# Side-chain preferences of a minibinder against an SmpA/OmlA lipoprotein

An arginine, set in a loop just after a proline and a leucine, marked the site studied on the SmpA/OmlA domain-containing lipoprotein from Oxalobacteraceae. The site also included strands bearing hydrophobic side chains, histidines and a glutamate, and a partly helical stretch containing aspartates. All structures and binding outcomes described here were computational predictions, and none came from an experiment.

Target sequence: MKMPAKMTVLILSAGLAACSTLFPPPVNVGDPESELLTKRGQPTQRYQDGKDHLLEYALGPWGQKTFMARVGPDGKVISFEQVLTTQKFATIKVGETNKDGVLKTIGGPSETSYLPLRDLEVWSYPYKEAGVWNSIMHVHFDKAGIVRQMLNGPDMRFDPDLRFPFGMMR

Starting binder sequence: GYEGLSDFELIRVFYRQLKRERGIEGMTRSEIAKYVYRFYREARKHSLKPISYIKAFLLVEEMLESR

Structure prediction before any mutation:
Amino acid sequence: MKMPAKMTVLILSAGLAACSTLFPPPVNVGDPESELLTKRGQPTQRYQDGKDHLLEYALGPWGQKTFMARVGPDGKVISFEQVLTTQKFATIKVGETNKDGVLKTIGGPSETSYLPLRDLEVWSYPYKEAGVWNSIMHVHFDKAGIVRQMLNGPDMRFDPDLRFPFGMMR
Amino acid sequence: GYEGLSDFELIRVFYRQLKRERGIEGMTRSEIAKYVYRFYREARKHSLKPISYIKAFLLVEEMLESR
Repeated sequence: MKMPAKMTVLILSAGLAACSTLFPPPVNVGDPESELLTKRGQPTQRYQDGKDHLLEYALGPWGQKTFMARVGPDGKVISFEQVLTTQKFATIKVGETNKDGVLKTIGGPSETSYLPLRDLEVWSYPYKEAGVWNSIMHVHFDKAGIVRQMLNGPDMRFDPDLRFPFGMMR
Repeated sequence: GYEGLSDFELIRVFYRQLKRERGIEGMTRSEIAKYVYRFYREARKHSLKPISYIKAFLLVEEMLESR
């Protein structure tokens, strides 16, 4: 005796909706901004850069990845790229770039700090250096809001000695 | 005691103590900052709002550059 077709149909109809939520479609050059928003949701920040506007997508609780969409005056995506990279950091010019320029280049920081001895504001950007090392870039601004120093170092949040309670280490 | 000091003042206390009592020659900036932060965290182990290692590292770097 063969199984009734009704049971087979009910089993098949439940499975299709789950797959589309796990693998968001890629953002493509030429996509209208409305499609970018459908694919990725609301940005964490927006910026105006001449005739273009920028949509920042800061990802994850670790703060190590930020994607920036550039949308032209025609409302279409020009680029969609990871901006927390050595290449993007290298475009920041010490003595020249201001806070607005830094925001438009690499987005907002994960953490801000103030250094009272030198009167500097510091924006800290965790990232995957060369795709593998857990690093932080620290961008230092003077009182006029101009970049005065860029300091790269290890992200000690991933240091095993600092992740254990202090009293357990000798 | 430490109860009357700000977190930044306490970082300075442990930096100066390390420098005075052991010296910092031959230590990397990260090693100095890690040492200072361990003592700071022990002194503040009951605090609800200790400063982050990032802030402590930057404060230590500032002191190293100002000498």

The binder had 67 residues in three helices, so residues numbered above 100 always belong to the target. Each mutant was compared with the running best, initially the starting design, and its replacements were carried forward only if it ranked higher.

## 1. Positions 38, 61, 62 and 65

The first mutant had lysine in place of Arg38, aspartate in place of Glu61, asparagine in place of Glu62 and lysine in place of Glu65. Arg38 and Glu65 had formed salt bridges with target Asp161 and Arg118, respectively, while Glu61 had touched Leu151 and Glu62 the arginine loop. It ranked far lower than the start and could not be placed reliably. Loss of negative charge near Arg118 was one plausible cause.

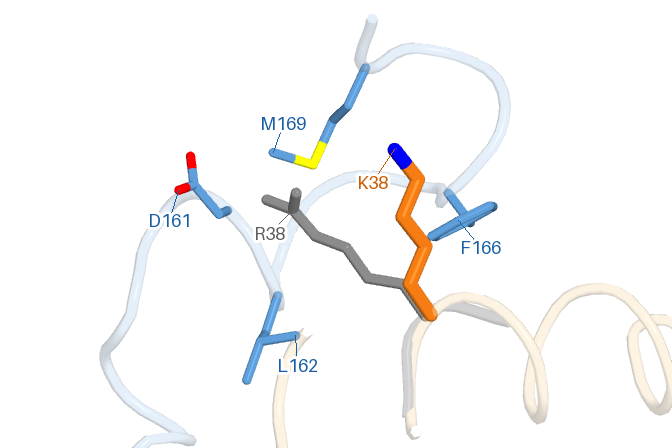
Lysine (orange) in place of Arg38 (gray), overlaid on the earlier pose near target Asp161 and Met169 (blue). The close-ups each come from a single predicted structure, whose polar contacts are dashed; the discussion ignores those that don't recur across predictions.

## 2. Position 62

Glutamine was put in place of Glu62, a third-helix residue that had lain along target Leu115 to Arg118 and hydrogen-bonded to the backbone of Leu117 and Arg118. The mutant scored far below the start, with no dependable pose. Because glutamine is similar in size, the missing charge probably mattered.

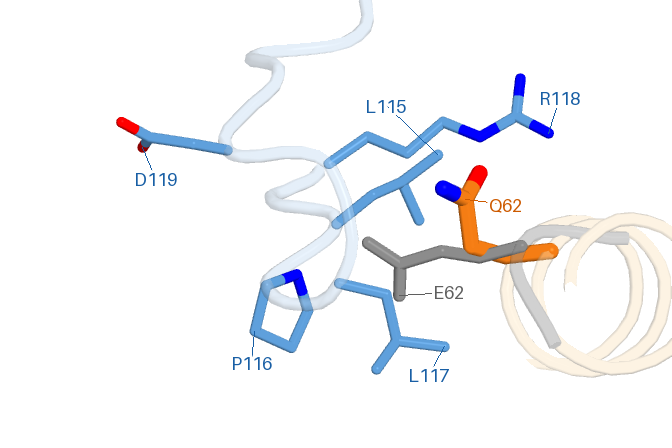
Glutamine in place of Glu62, beside target Leu115 to Asp119.

## 3. Position 62

Aspartate in place of Glu62 shortened the same loop-contacting side chain. This mutant ranked far higher and became the running best. Asp62 kept both backbone hydrogen bonds and added a salt bridge to target Arg118. Binder Glu61 gained bonds to Arg118 and His140, and Met63 reached Leu117. The shorter acid apparently let the helix settle more snugly against the loop.

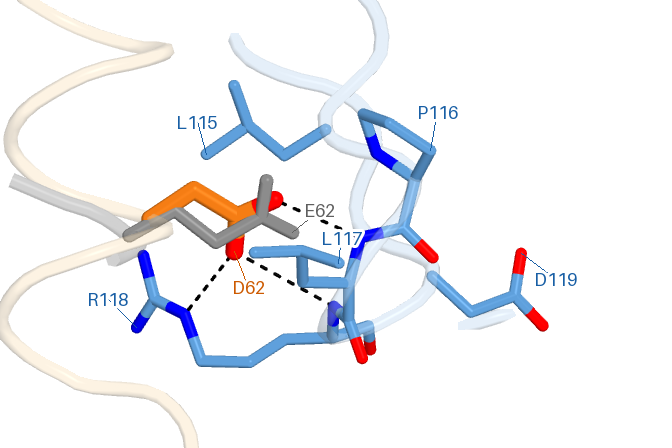
Aspartate in place of Glu62, beside target Leu115 to Asp119.

## 4. Positions 29, 34, 42 and 58

Lysine in place of both Arg29 and Glu42 accompanied methionine in place of Lys34 and glycine in place of Leu58. Arg29 had grazed target Leu151, Glu42 had touched Phe166, Lys34 had paired with Asp159 and Asp161, and Leu58 had covered Val122 and His138. The combination scored far below the running best and lacked a credible pose. Lost salt bridges or lost hydrophobic packing could each have been responsible.

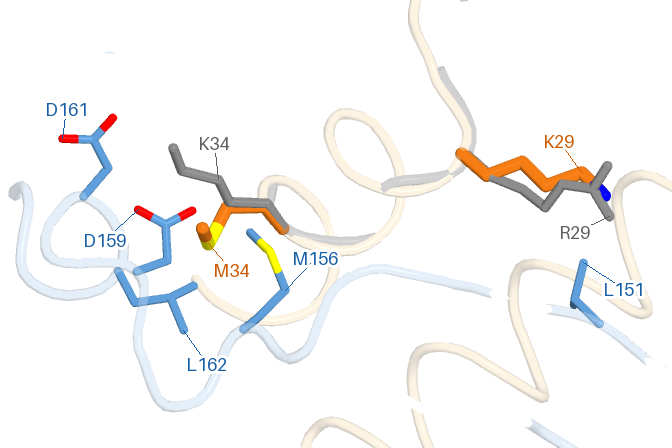
Methionine in place of Lys34 and lysine in place of Arg29, overlaid on the earlier pose near target Leu151, Asp159 and Asp161.

## 5. Position 22

Lysine was tried in place of Arg22, which had rested against target Met169 from the first helix. The ranking was essentially unchanged, and arginine stayed. The lysine made no lasting contact, suggesting that this interaction contributed little.

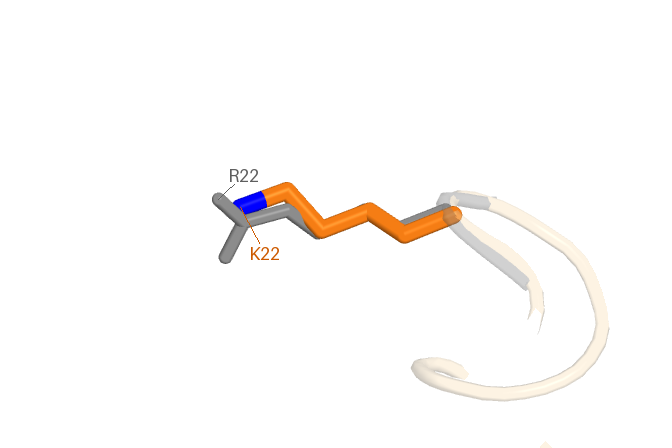
Lysine in place of Arg22, with the old binder overlaid on the new pose and no target residue near enough to draw.

## 6. Position 30

Asparagine went in place of Ser30, which had touched target Pro154 from the second helix. Scoring above the running best, this mutant succeeded it. Asn30 reached Met156 as well as Pro154, although binder Phe57 lost contact with His138. The longer side chain may have filled this part of the interface better.

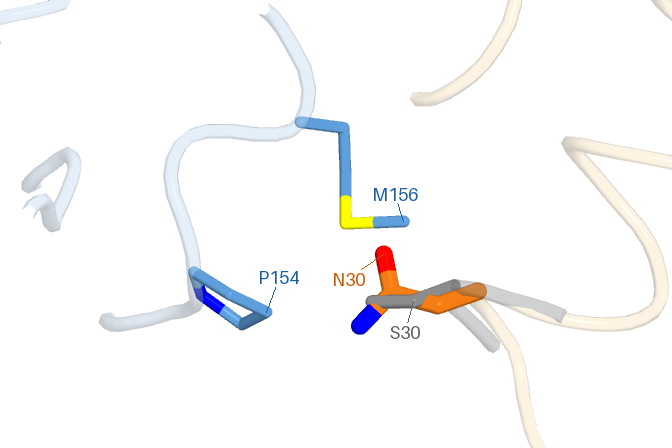
Asparagine in place of Ser30, with target Pro154 and Met156.

## 7. Positions 35, 55, 58 and 66

This mutant combined leucine in place of Tyr35, alanine in place of Lys55, lysine in place of Leu58 and asparagine in place of Ser66. Lys55 had bonded to target Glu111 and Thr112, Leu58 had met Val122 and His138, and Ser66 had touched Leu117; Tyr35 had no regular partner. It ranked far lower, and its placement was uncertain. A broken salt bridge and a charge forced against Val122 were possible causes.

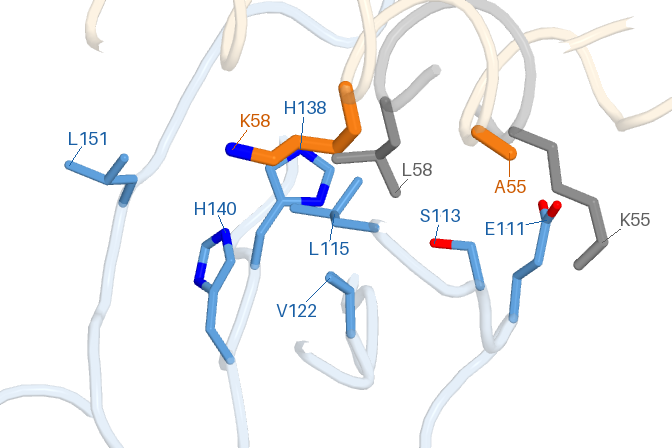
Lysine in place of Leu58 and alanine in place of Lys55, near target Glu111, Val122 and His138.

## 8. Positions 38, 39, 54 and 62

Lysine in place of both Arg38 and Phe39 came with threonine in place of Ile54 and leucine in place of Asp62. Arg38 had contacted target Asp161 and Met169, Ile54 had lain against Glu111 and Ile136, and Asp62 had held the arginine loop, while Phe39 lacked a steady contact. The result ranked far lower, without a convincing pose. Removing the acid may have contributed, although its effect was not isolated.

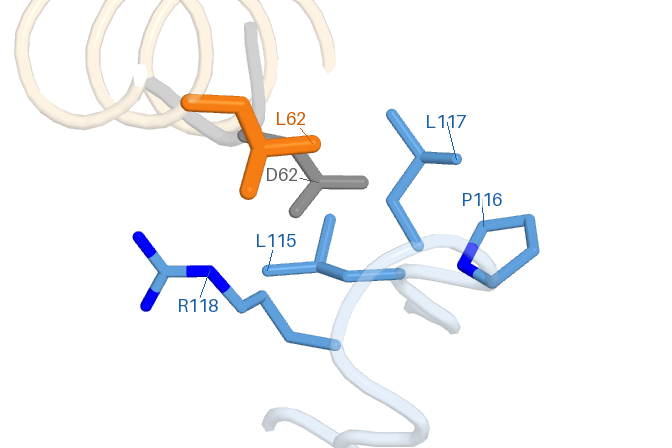
Leucine in place of Asp62, beside target Leu115 to Arg118.

## 9. Positions 8, 52, 55 and 62

Tryptophan stood in place of both Phe8 and Asp62, with asparagine in place of Ser52 and histidine in place of Lys55. The former pair had contacted the target's arginine loop, and the latter had bonded to Glu111. This mutant scored far below the running best. No reliable complex emerged, perhaps because polar contacts were disturbed in both regions at once.

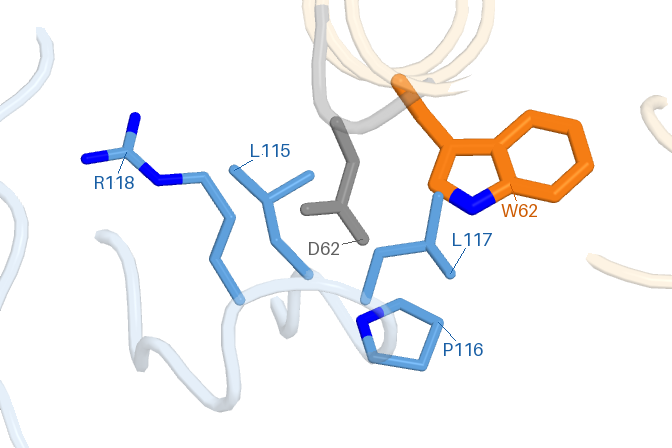
Tryptophan in place of Asp62, beside target Leu115 to Arg118.

## 10. Position 53

Tryptophan in place of Tyr53 enlarged a third-helix ring that had leaned on target Met156 and Leu162. The mutant ranked lower. Trp53 met Ile136, Asp155 and Met156, and the binder shifted. Despite new contacts from the second helix, Lys34 lost its salt bridges and Phe57 left target Leu151. The larger ring seemed to fit only by displacing useful interactions.

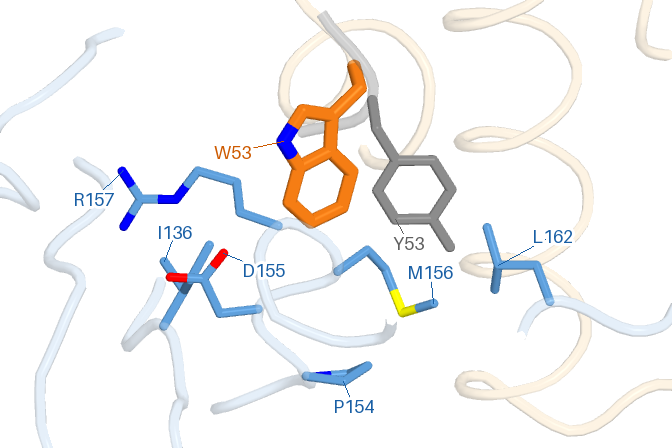
Tryptophan in place of Tyr53, near target Ile136, Asp155, Met156 and Leu162.

## 11. Positions 39, 61, 62 and 67

The replacements were lysine in place of Phe39, aspartate in place of Glu61, alanine in place of Asp62 and glutamine in place of Arg67. Only the two acids had made steady contacts, including salt bridges to target Arg118. The mutant scored far below the running best. Asp61 retained only Leu151, and Ala62 touched Arg118 without bonding to it. A looser hold on the loop was the likely explanation.

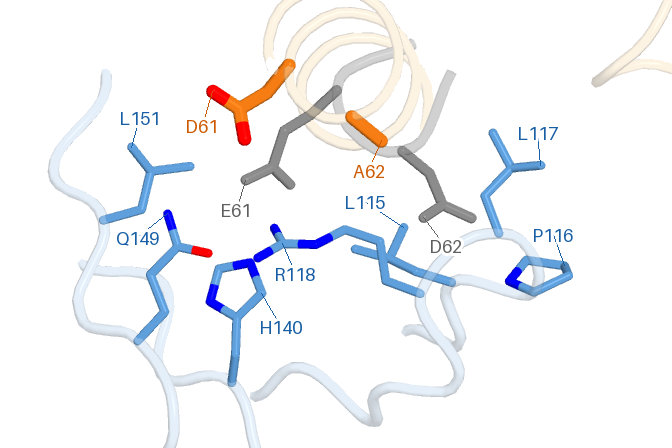
Aspartate in place of Glu61 and alanine in place of Asp62, near target Arg118, His140 and Leu151.

## 12. Position 38

Lysine was tested alone in place of Arg38, which had hydrogen-bonded to the backbone of target Asp161 and touched Met169. The two designs ranked about level, so the running best stood. Lys38 formed a salt bridge with Asp161 and met Leu162, apparently an even exchange.

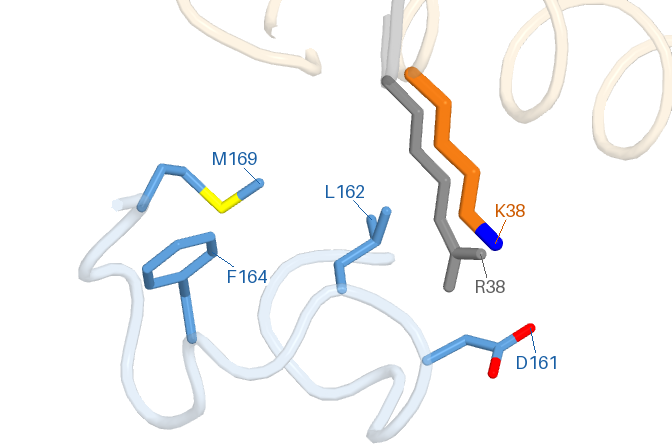
Lysine in place of Arg38, near target Asp161, Leu162 and Met169.

## 13. Position 62

Valine was introduced in place of Asp62, the partner of target Arg118 and the loop backbone. This single replacement ranked far lower and left no trustworthy pose. Valine's side chain can neither accept hydrogen bonds nor pair with arginine, which probably explained the loss.

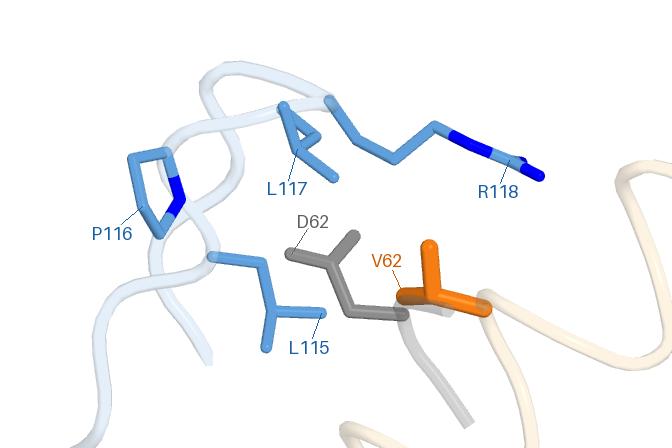
Valine in place of Asp62, beside target Leu115 to Arg118.

## 14. Positions 54, 55, 57 and 58

The third helix received leucine in place of Ile54, arginine in place of Lys55, leucine in place of Phe57 and histidine in place of Leu58. Together, the originals had covered Glu111, Val122, Ile136, His138 and Leu151 on the target's strands. The mutant ranked far lower, with its position unresolved. This surface may have required particular shapes, though no single replacement could be blamed.

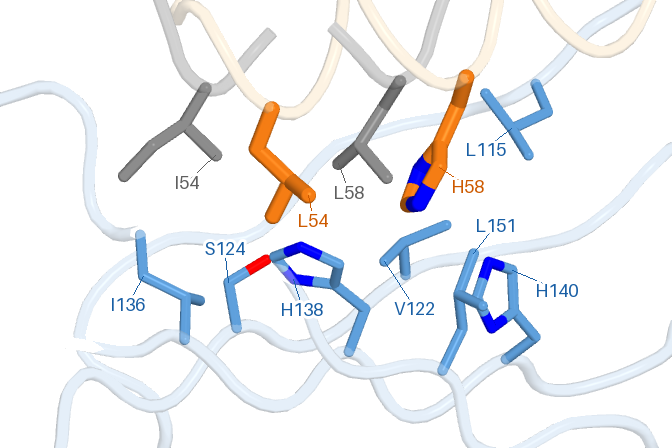
Histidine in place of Leu58 and leucine in place of Ile54, near target Val122, Ile136 and His138.

## 15. Positions 8, 30, 39 and 66

Tryptophan in place of both Phe8 and Ser66 joined valine in place of Asn30 and isoleucine in place of Phe39. Phe8 and Ser66 had touched target Leu117, Asn30 had met Pro154 and Met156, and Phe39 had no stable partner. The mutant scored far below the running best. Those contacts persisted and Trp66 reached Arg118, but binder Glu61 lost its bonds to Arg118 and His140, and Phe57 left Leu151. Added bulk may have crowded the loop.

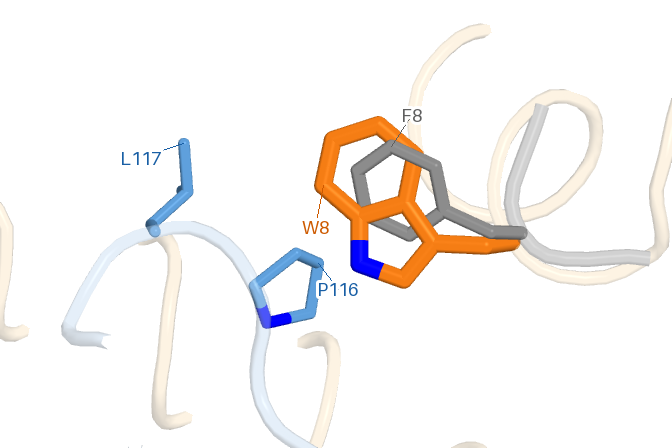
Tryptophan in place of Phe8, with target Pro116 and Leu117.

## 16. Positions 38, 59, 61 and 67

This mutant carried lysine in place of Arg38, tyrosine in place of Leu59, aspartate in place of Glu61 and glutamate in place of Arg67. Arg38 had contacted target Asp161 and Met169, Leu59 had brushed Tyr114 to Pro116, and Glu61 had bonded to Arg118, His140 and Gln149; Arg67 had no lasting contact. It ranked higher, and all four replacements were kept. Tyr59 settled against Leu115, Asp61 retained only the Arg118 salt bridge, Lys38 grazed Asp161, and Glu67 stayed free. Better packing or a less positive binder might have helped, but the contacts did not clearly explain the gain.

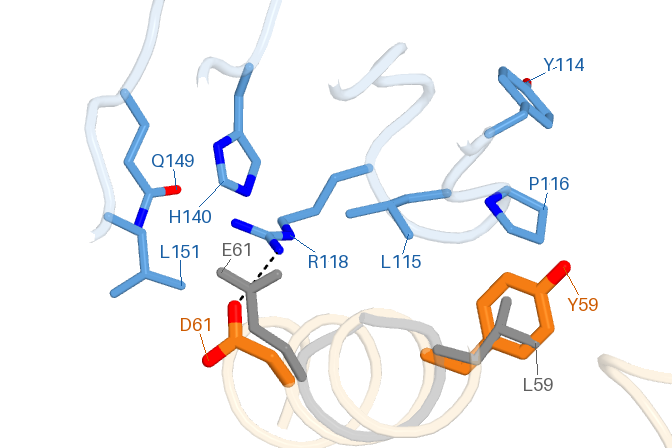
Aspartate in place of Glu61 and tyrosine in place of Leu59, near target Leu115, Arg118 and His140.

## What the predictions favored

Mutant 16 was the best design overall, ranking far higher than the start with a confidently predicted interface. It differed from the start by Asn30, Lys38, Tyr59, Asp61, Asp62 and Glu67.

Final binder sequence: GYEGLSDFELIRVFYRQLKRERGIEGMTRNEIAKYVYKFYREARKHSLKPISYIKAFLYVDDMLESE

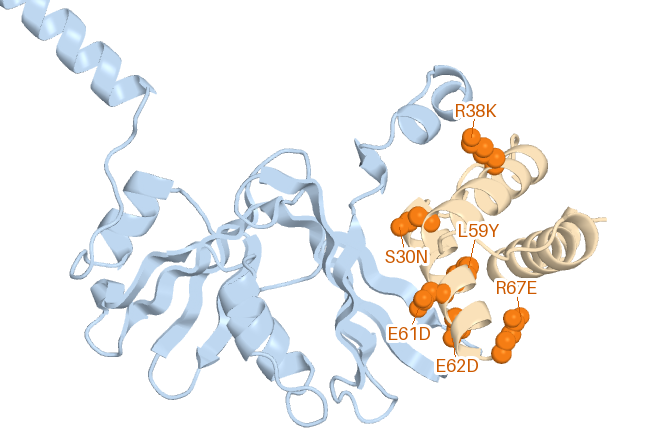
The final complex, with the target pale blue, the binder pale orange and side chains that differ from the start as orange spheres.

Above all, the predictions favored a short acid at binder position 62, where aspartate engaged both the target's loop backbone and Arg118. A second acid at 61 shared that arginine. Asparagine was preferred to serine at 30 and tyrosine to tryptophan at 53, while arginine and lysine served about equally at 22 and 38.

The highest-ranking designs also kept hydrophobic Ile54, Phe57 and Leu58 against the target's strands, with Lys55 facing Glu111 and Lys34 facing Asp159 and Asp161. These positions were changed only in groups, so their individual importance remained an inference. The predictions argued most clearly against a neutral side chain at 62 or a larger ring at 53 and, more tentatively, against glycine or polar residues at 58 and tryptophans beside the arginine loop.